# Reading a nanobody's interface with a Bacteroides DUF4248 protein

Target, a DUF4248 domain-containing protein from unclassified Bacteroides: MHQTLTPRSYGVKELASIYFPNIAPASASIRLKRWIRTTPALLTALAETNYRLSSRILTPRQVEIICTEFGQP

Starting nanobody: QVQLQESGGGLVQSGGSLRLSCAASRNSPGVKLNGWYRQAPGNQRELVASISSLGTTAYVDSVKGRFTISRDIAENTVYLQMNSLNPEDTAVYYCKGREIAGQELYHYWGKGTQVTVSS

Backbone model:
């Protein structure tokens, strides 16, 4: 069952585990970061929010941008 | 198999304009078109313009103010309006798309369309 995201901050591992619930949180985080890194349009939209690939916490706006690009989990 | 079809390339004089179009094949409705890249001979392919699912656009500095990326969501088509072209814009232009299927992200490239700007 997919969770509906609430409008709040998420940890990167926390959000990634919602997208990829059947793998370890560290592996989920690596996969989500790879999806972001390989999607330049998303990286550009996130860059306006001071996002870094090293970020561990995502603001509510960053979460919204990611979910708009990849869909709700 | 996913196919992306570019059109609108050609030969144009410096200062002129071209409009590139790219459509994903109709049997690939899950593909989202998200950018234009270009490659001149002897160089690596470079990002020219991108558009996010929210509609946020970005451009490489050398084309800002001259090029505009846009899309038609209903037709699953992305466009690149290229104005004030100069010889440095000569390249093969590629559209790019992606698809999420299951828990995998797939990237797709068009075959490319040649743009040649004469001085």
């Amino acid at each position: 069952m997919h969770q509906t995201l609430t409008p709040r901050s998420y940890g990167v591992k926390e959000l990634a585990s919602i997208y990829f619930p059947n793998i370890a949180p560290a592996s989920a985080s690596i996969r989500l970061k790879r999806w972001i890194r390989t999607t330049p349009a998303l990286l550009t939209a996130l860059a306006e929010t001071n996002y870094r690939l090293s970020s561990r916490i995502l603001t509510p706006r960053q979460v919204e941008i990611i979910c708009t690009e990849f869909g709700q989990p | 198999q996913v196919q992306l079809q570019e059109s609108g390339g050609g030969l144009v004089q410096s200062g002129g304009s071209l409009r590139l179009s790219c459509a994903a094949s109709r049997n690939s409705p899950g593909v989202k078109l998200n950018g234009w890249y270009r490659q001149a001979p002897g160089n690596q392919r470079e990002l020219v313009a991108s558009i996010s699912s929210l509609g946020t656009t970005a451009y490489v500095d050398s084309v800002k103010g001259r090029f505009t990326i846009s899309r038609d969501i209903a037709e699953n088509t992305v466009y690149l309006q290229m104005n004030s072209l100069n010889p440095e814009d000569t390249a093969v232009y590629y559209c790019k798309g992606r698809e999420i299927a299951g828990q995998e992200l797939y990237h797709y490239w068009g075959k490319g369309t040649q743009v040649t700007v004469s001085s």

The site is largely helical, centring on target residues Trp35 to Ala45 and Ile65 to Phe70. Numbering is sequential along each chain, with no antibody scheme. Nothing here is measured: structures and outcomes alike are computed predictions. Each design makes swaps in the incumbent, the best binder so far.

## CDR2 and the flank of CDR3

Q: Binder Ser52 rests on target Ala41, and binder Leu105 on target Trp35. Should Ser52Tyr/Leu105Lys be considered a gain-of-binding design?

A: No, it is predicted to lose binding heavily, and no reliable pose emerges. Crowding at 52 or a charge beside Trp35 could be responsible.

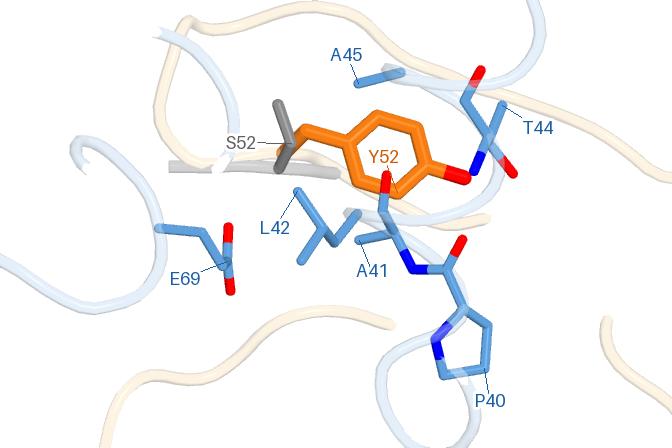
Ser52Tyr is laid onto the earlier pose near target Ala41 and Glu69, with the old side chain gray, the new orange and target residues blue. These views use one predicted model apiece and draw its polar contacts as dashes; the description keeps to bonds found in a majority of the models.

Q: Binder Ser53 touches target Thr68 and hydrogen-bonds to Glu69, while binder Leu105 meets target Trp35. Does Ser53Asp/Leu105Phe make a weaker binder?

A: Yes, far weaker in prediction, with no dependable pose. Aspartate may repel Glu69, or phenylalanine may fit poorly.

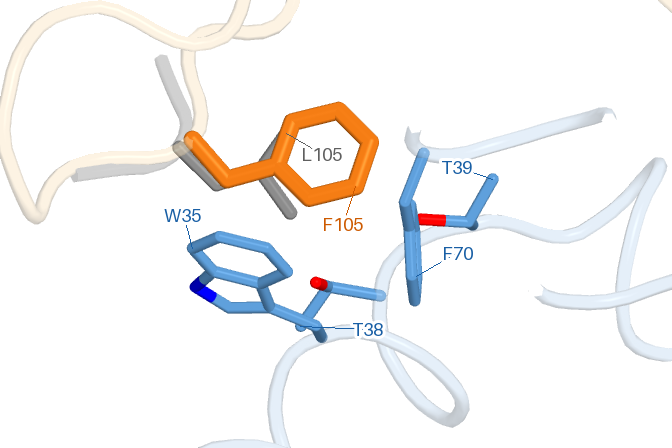
Leu105Phe is shown with target Trp35 and Phe70.

Q: Binder Leu54 lies against target Ile65 and Thr68. Does Leu54Ser make a better binder?

A: Yes, it is predicted to, and it becomes the incumbent. Serine only grazes Thr68, and binder His107 loses its packing against target Thr38. The contacts do not explain the gain.

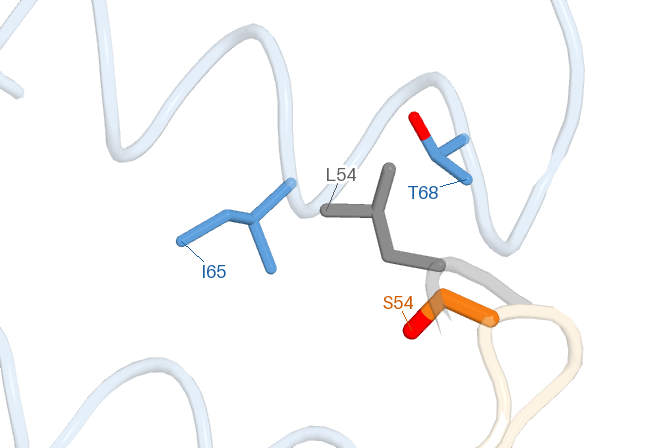
Leu54Ser appears beside target Ile65 and Thr68.

Q: Binder Ile51 and Lys96 brush target Ala41 and Thr38, respectively. Judge Ile51Val/Lys96Arg: does binding drop?

A: No, predicted binding holds steady, and the incumbent stays. Val51 still brushes Ala41, Arg96 hydrogen-bonds to the Thr38 backbone, and binder His107 regains its packing there. Added contacts need not bring an advantage.

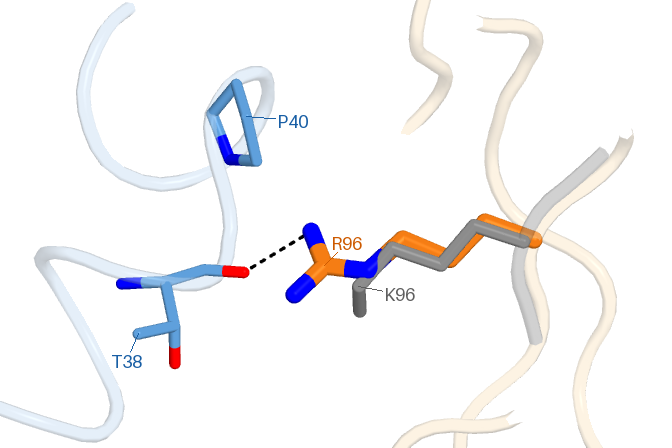
Lys96Arg is shown with target Thr38 and Pro40.

Q: Binder Ser54 grazes target Thr68, and binder Ala58 sits against target Ala41 and Thr44. Should Ser54Asn/Ala58Val bind worse than the incumbent?

A: No, it is expected to bind better, and both swaps carry forward. Asn54 still only grazes Thr68, while Val58 extends its contact to target Pro40. The added nonpolar contact may help, though this design cannot separate the swaps.

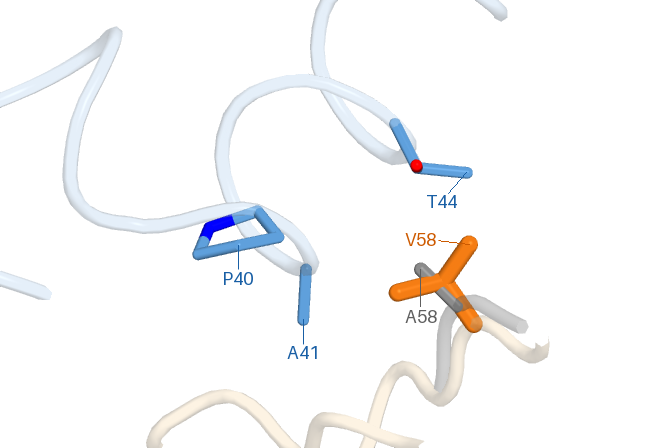
Ala58Val appears with target Pro40, Ala41 and Thr44.

## Around target Thr39, Glu69 and Phe70

Q: Binder Asn34 has no stable target contact. Binder Ser53 hydrogen-bonds to target Glu69, and binder Arg98 bonds to that glutamate's backbone and salt-bridges its side chain. Is Asn34Asp/Ser53Arg/Arg98Tyr a gain-of-binding design?

A: Yes, it gains predicted binding and becomes the incumbent. Tyr98 nestles against target Thr39, Glu69 and Phe70, hydrogen-bonding to Glu69's backbone and side chain. Arg53 leans on target Thr68 and Glu69, keeping the bond from its own backbone, and Asp34 skims Thr39.

Binder Lys32 also gains a bond to Glu69's backbone, while binder Thr56 and Leu105 reach target Thr44 and Phe70, respectively. A broad ring plausibly suits this surface better than a flexible charged chain, but the credit belongs to the combination.

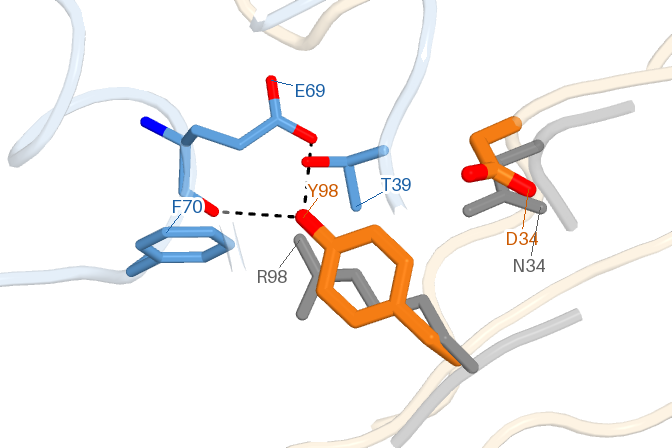
Arg98Tyr and Asn34Asp are shown with target Thr39, Glu69 and Phe70.

Q: Binder Tyr98 hydrogen-bonds to target Glu69, and binder Ile100 contacts target Trp35 and Phe70. Does Tyr98Phe/Ile100Val weaken the binder?

A: It is predicted to be about equivalent, so the incumbent stays. Both positions keep their packing, but the tyrosine's hydrogen bonds vanish. Target Arg31 also loses its hydrogen bond with binder Gln103 and salt bridge with binder Glu104. This suggests the ring matters more than its hydroxyl.

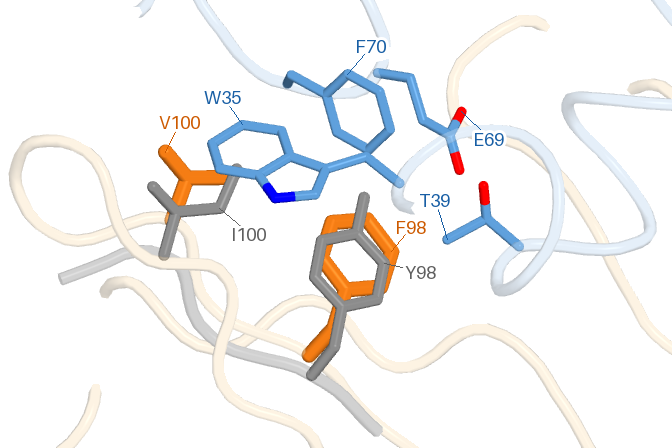
Tyr98Phe and Ile100Val appear with target Trp35, Thr39, Glu69 and Phe70.

Q: Binder Thr57 skims target Thr44, while binder Tyr98 covers target Thr39, Glu69 and Phe70. Does Thr57Leu/Tyr98Pro make a better binder?

A: No, a worse one is predicted. Neither new residue keeps steady contact, and binder Lys32 and Leu105 let go of Glu69 and Phe70, respectively. Binder Asp34 now lies near the similarly charged Glu69. Losing the ring is a likely contributor.

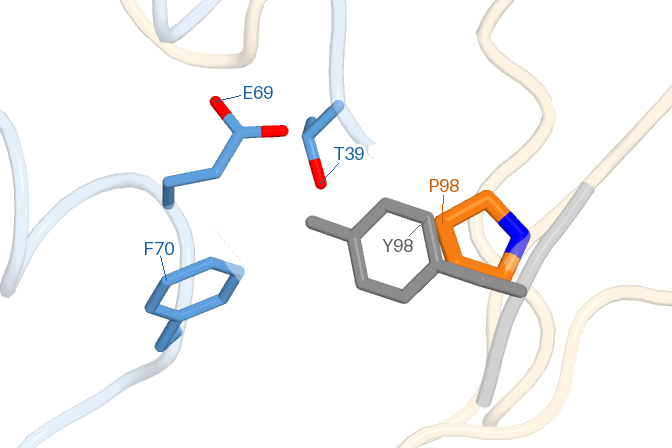
Tyr98Pro is shown with target Thr39, Glu69 and Phe70.

Q: Binder Asp34 grazes target Thr39, part of the patch under binder Tyr98. Judge Asp34Phe/Tyr98Asn: does binding drop?

A: Yes, modelled binding drops sharply. Phe34 only brushes target Thr38 and Pro40, and Asn98 hardly reaches Thr39. Binder Lys32, Thr56 and His107 lose contacts too. A ring at 34 apparently cannot replace one at 98.

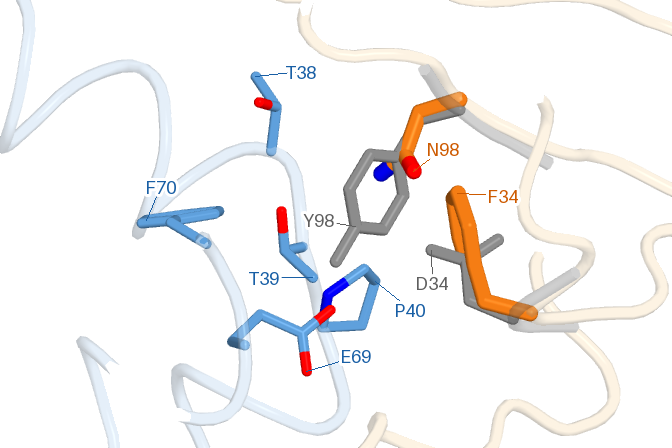
Tyr98Asn and Asp34Phe appear with target Thr38, Thr39, Pro40, Glu69 and Phe70.

Q: Binder Ser50 lightly touches target Pro40 and Ala41, binder Ile51 brushes Ala41, and binder Tyr98 bonds to target Glu69. Should Ser50His/Ile51Gly/Tyr98Phe bind worse than the incumbent?

A: Yes, it is expected to bind far worse. His50 presses against Pro40 and Ala41, bonding to the latter's backbone, and Phe98 keeps the ring's packing. However, binder Leu47, Arg53 and Thr56 lose contacts. Since Phe98 is tolerated alongside Val100, bulk at 50 or a loosened fold from Gly51 seems the likelier cause.

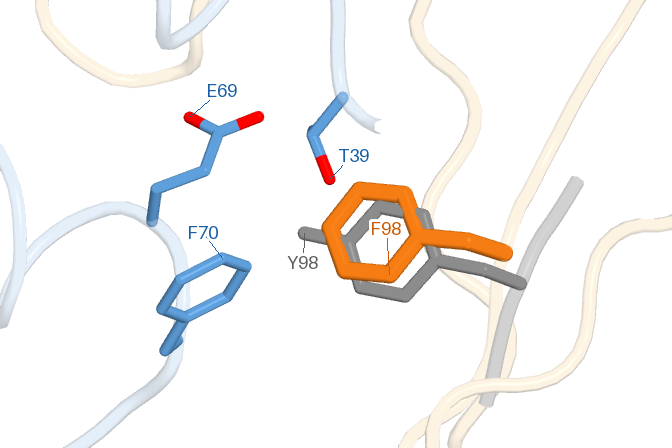
Tyr98Phe is shown with target Thr39, Glu69 and Phe70.

Q: Binder Tyr98 spans target Thr39, Glu69 and Phe70. Should Tyr98Ile alone count as a gain-of-binding swap?

A: No, it loses predicted binding. Isoleucine merely grazes Thr39 and Glu69. Polar contacts rearrange around Glu69, which gains a salt bridge to binder Lys32 but lies near negative binder Asp34, and binder Leu105 leaves Phe70. This isolated swap suggests that hydrophobicity cannot replace a ring's reach and flat shape.

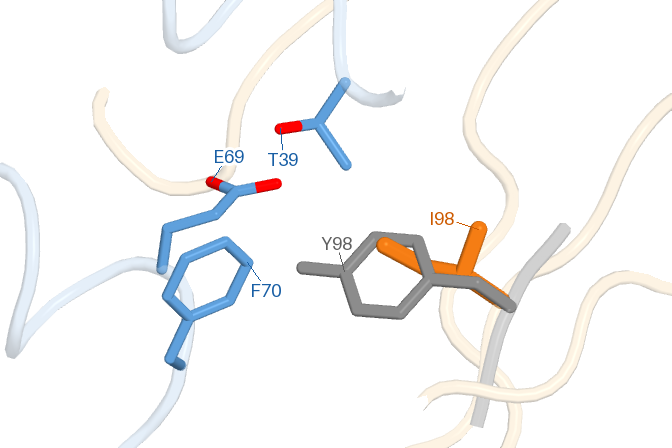
Tyr98Ile appears beside target Thr39, Glu69 and Phe70.

## CDR2 and its neighbouring loops

Q: Binder Asn54 skims target Ala45, Ile65 and Thr68, while binder Ala101 has no lasting contact. Does Asn54Ser/Ala101Arg make a weaker binder?

A: No, computed binding is about equivalent, and the incumbent stays. Ser54 brushes Ala45 and Thr68, and Arg101 finds no steady partner. Serine and asparagine seem interchangeable at 54, which points to Val58 for the earlier Ser54Asn/Ala58Val gain.

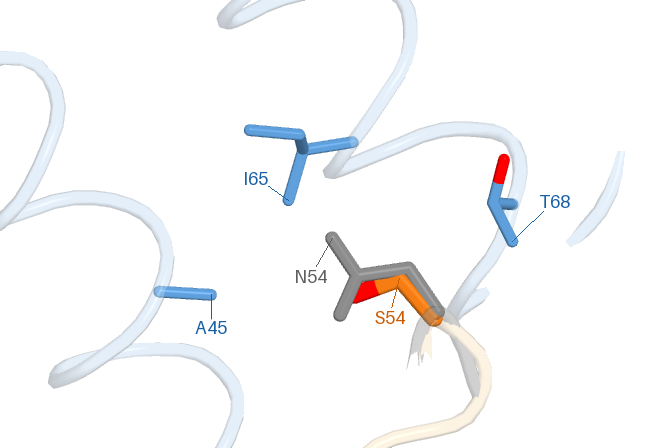
Asn54Ser is shown with target Ala45, Ile65 and Thr68.

Q: Binder Ser52 sits against target Ala41, and binder Asn54 grazes target Ala45, Ile65 and Thr68. Does Ser52Trp/Asn54His improve the binder?

A: No, it is predicted to be far worse and cannot be placed reliably. As with Tyr52, a large ring may not fit, though neither design isolates that position.

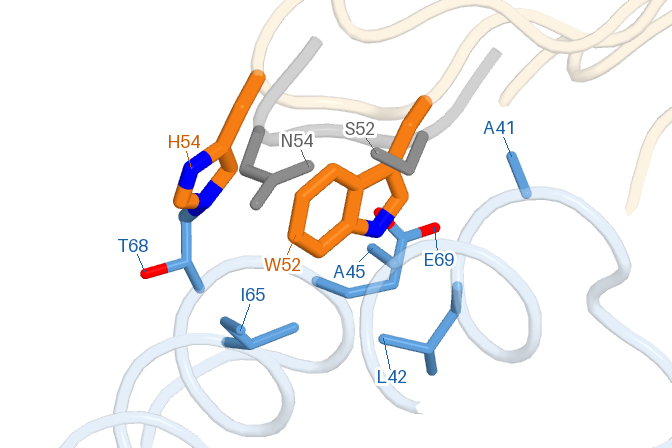
Ser52Trp and Asn54His appear with target Ala41, Ala45, Ile65 and Thr68.

Q: Binder Lys32 and Tyr98 hydrogen-bond to target Glu69, and binder Asp34 skims target Thr39. Judge Lys32Arg/Asp34Leu/Tyr98Phe: does binding drop?

A: Yes, predicted binding falls steeply. Arg32 keeps the bond to Glu69's backbone and Leu34 settles against Thr39, but Phe98 scarcely touches Glu69. Binder His107 loses its bond to target Thr38. Leucine may displace the ring, so tolerance of Phe98 seems to depend on its neighbours.

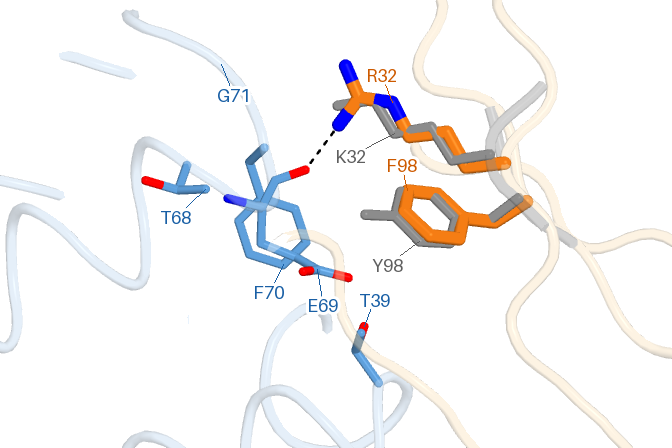
Tyr98Phe and Lys32Arg are shown with target Thr39, Glu69 and Phe70.

Q: Binder Ser50 brushes target Pro40 and Ala41, and binder Leu105 lies against target Trp35 and Phe70. Should Ser50Lys/Leu105His bind worse than the incumbent?

A: Yes, far worse by prediction, with no trustworthy pose. Lysine may crowd position 50, or polar histidine may suit the aromatic patch poorly.

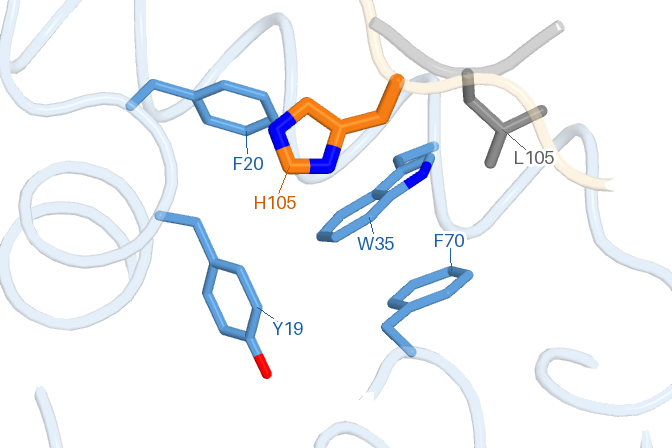
Leu105His appears with target Tyr19, Phe20, Trp35 and Phe70.

Q: Binder Ser52 contacts target Ala41, while binder Asn54 lightly meets target Ala45, Ile65 and Thr68. Is Ser52Asn/Asn54Ile a gain-of-binding design?

A: No, a large loss is predicted. Asn52 still meets Ala41 and Ile54 rests on Thr68, so the contacts offer no explanation. The result fits a preference for a small residue at 52, a polar one at 54, or both.

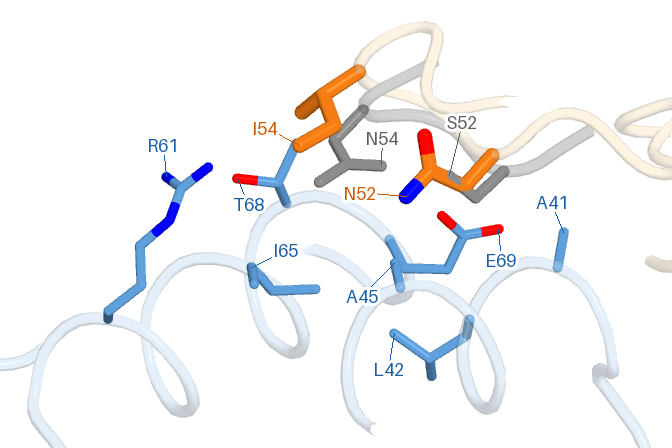
Ser52Asn and Asn54Ile are shown with target Ala41, Ala45, Ile65 and Thr68.

## The whole interface

The best design carries Asn34Asp/Ser53Arg/Leu54Asn/Ala58Val/Arg98Tyr. It is predicted to bind far better than the start, with a confidently modelled interface.

Final sequence: QVQLQESGGGLVQSGGSLRLSCAASRNSPGVKLDGWYRQAPGNQRELVASISRNGTTVYVDSVKGRFTISRDIAENTVYLQMNSLNPEDTAVYYCKGYEIAGQELYHYWGKGTQVTVSS

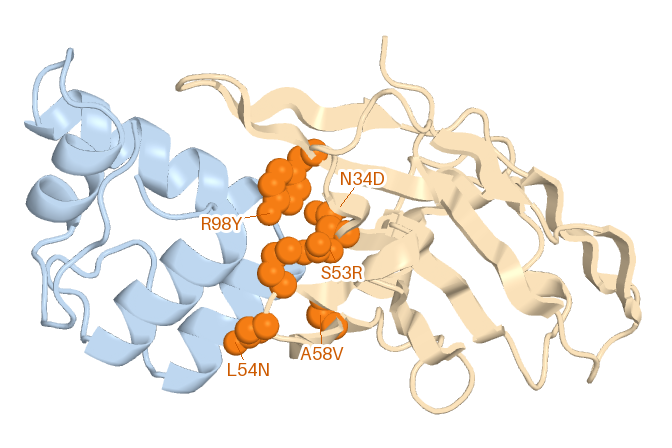
The final complex shows the target in pale blue and the binder in pale orange, with changed side chains as orange spheres.

The predictions favor an aromatic ring at binder position 98, seated against target Thr39, Glu69 and Phe70, and aliphatic side chains at binder 100 and 105 against target Trp35 and Phe70. Nonpolar binder Leu47 and Val58 cover target Pro40. Around these, binder Lys32 and Arg53 hydrogen-bond to Glu69 and binder His107 to target Thr38. The links from binder Gln103 and Glu104 to target Arg31 appear more dispensable.

They also favor serine at binder 50 and 52 and a small polar residue at 54, and disfavor removing the ring at 98. Enlarging 50 or 52, making 34 hydrophobic and replacing Leu105 all look risky, though each is tested only alongside other swaps.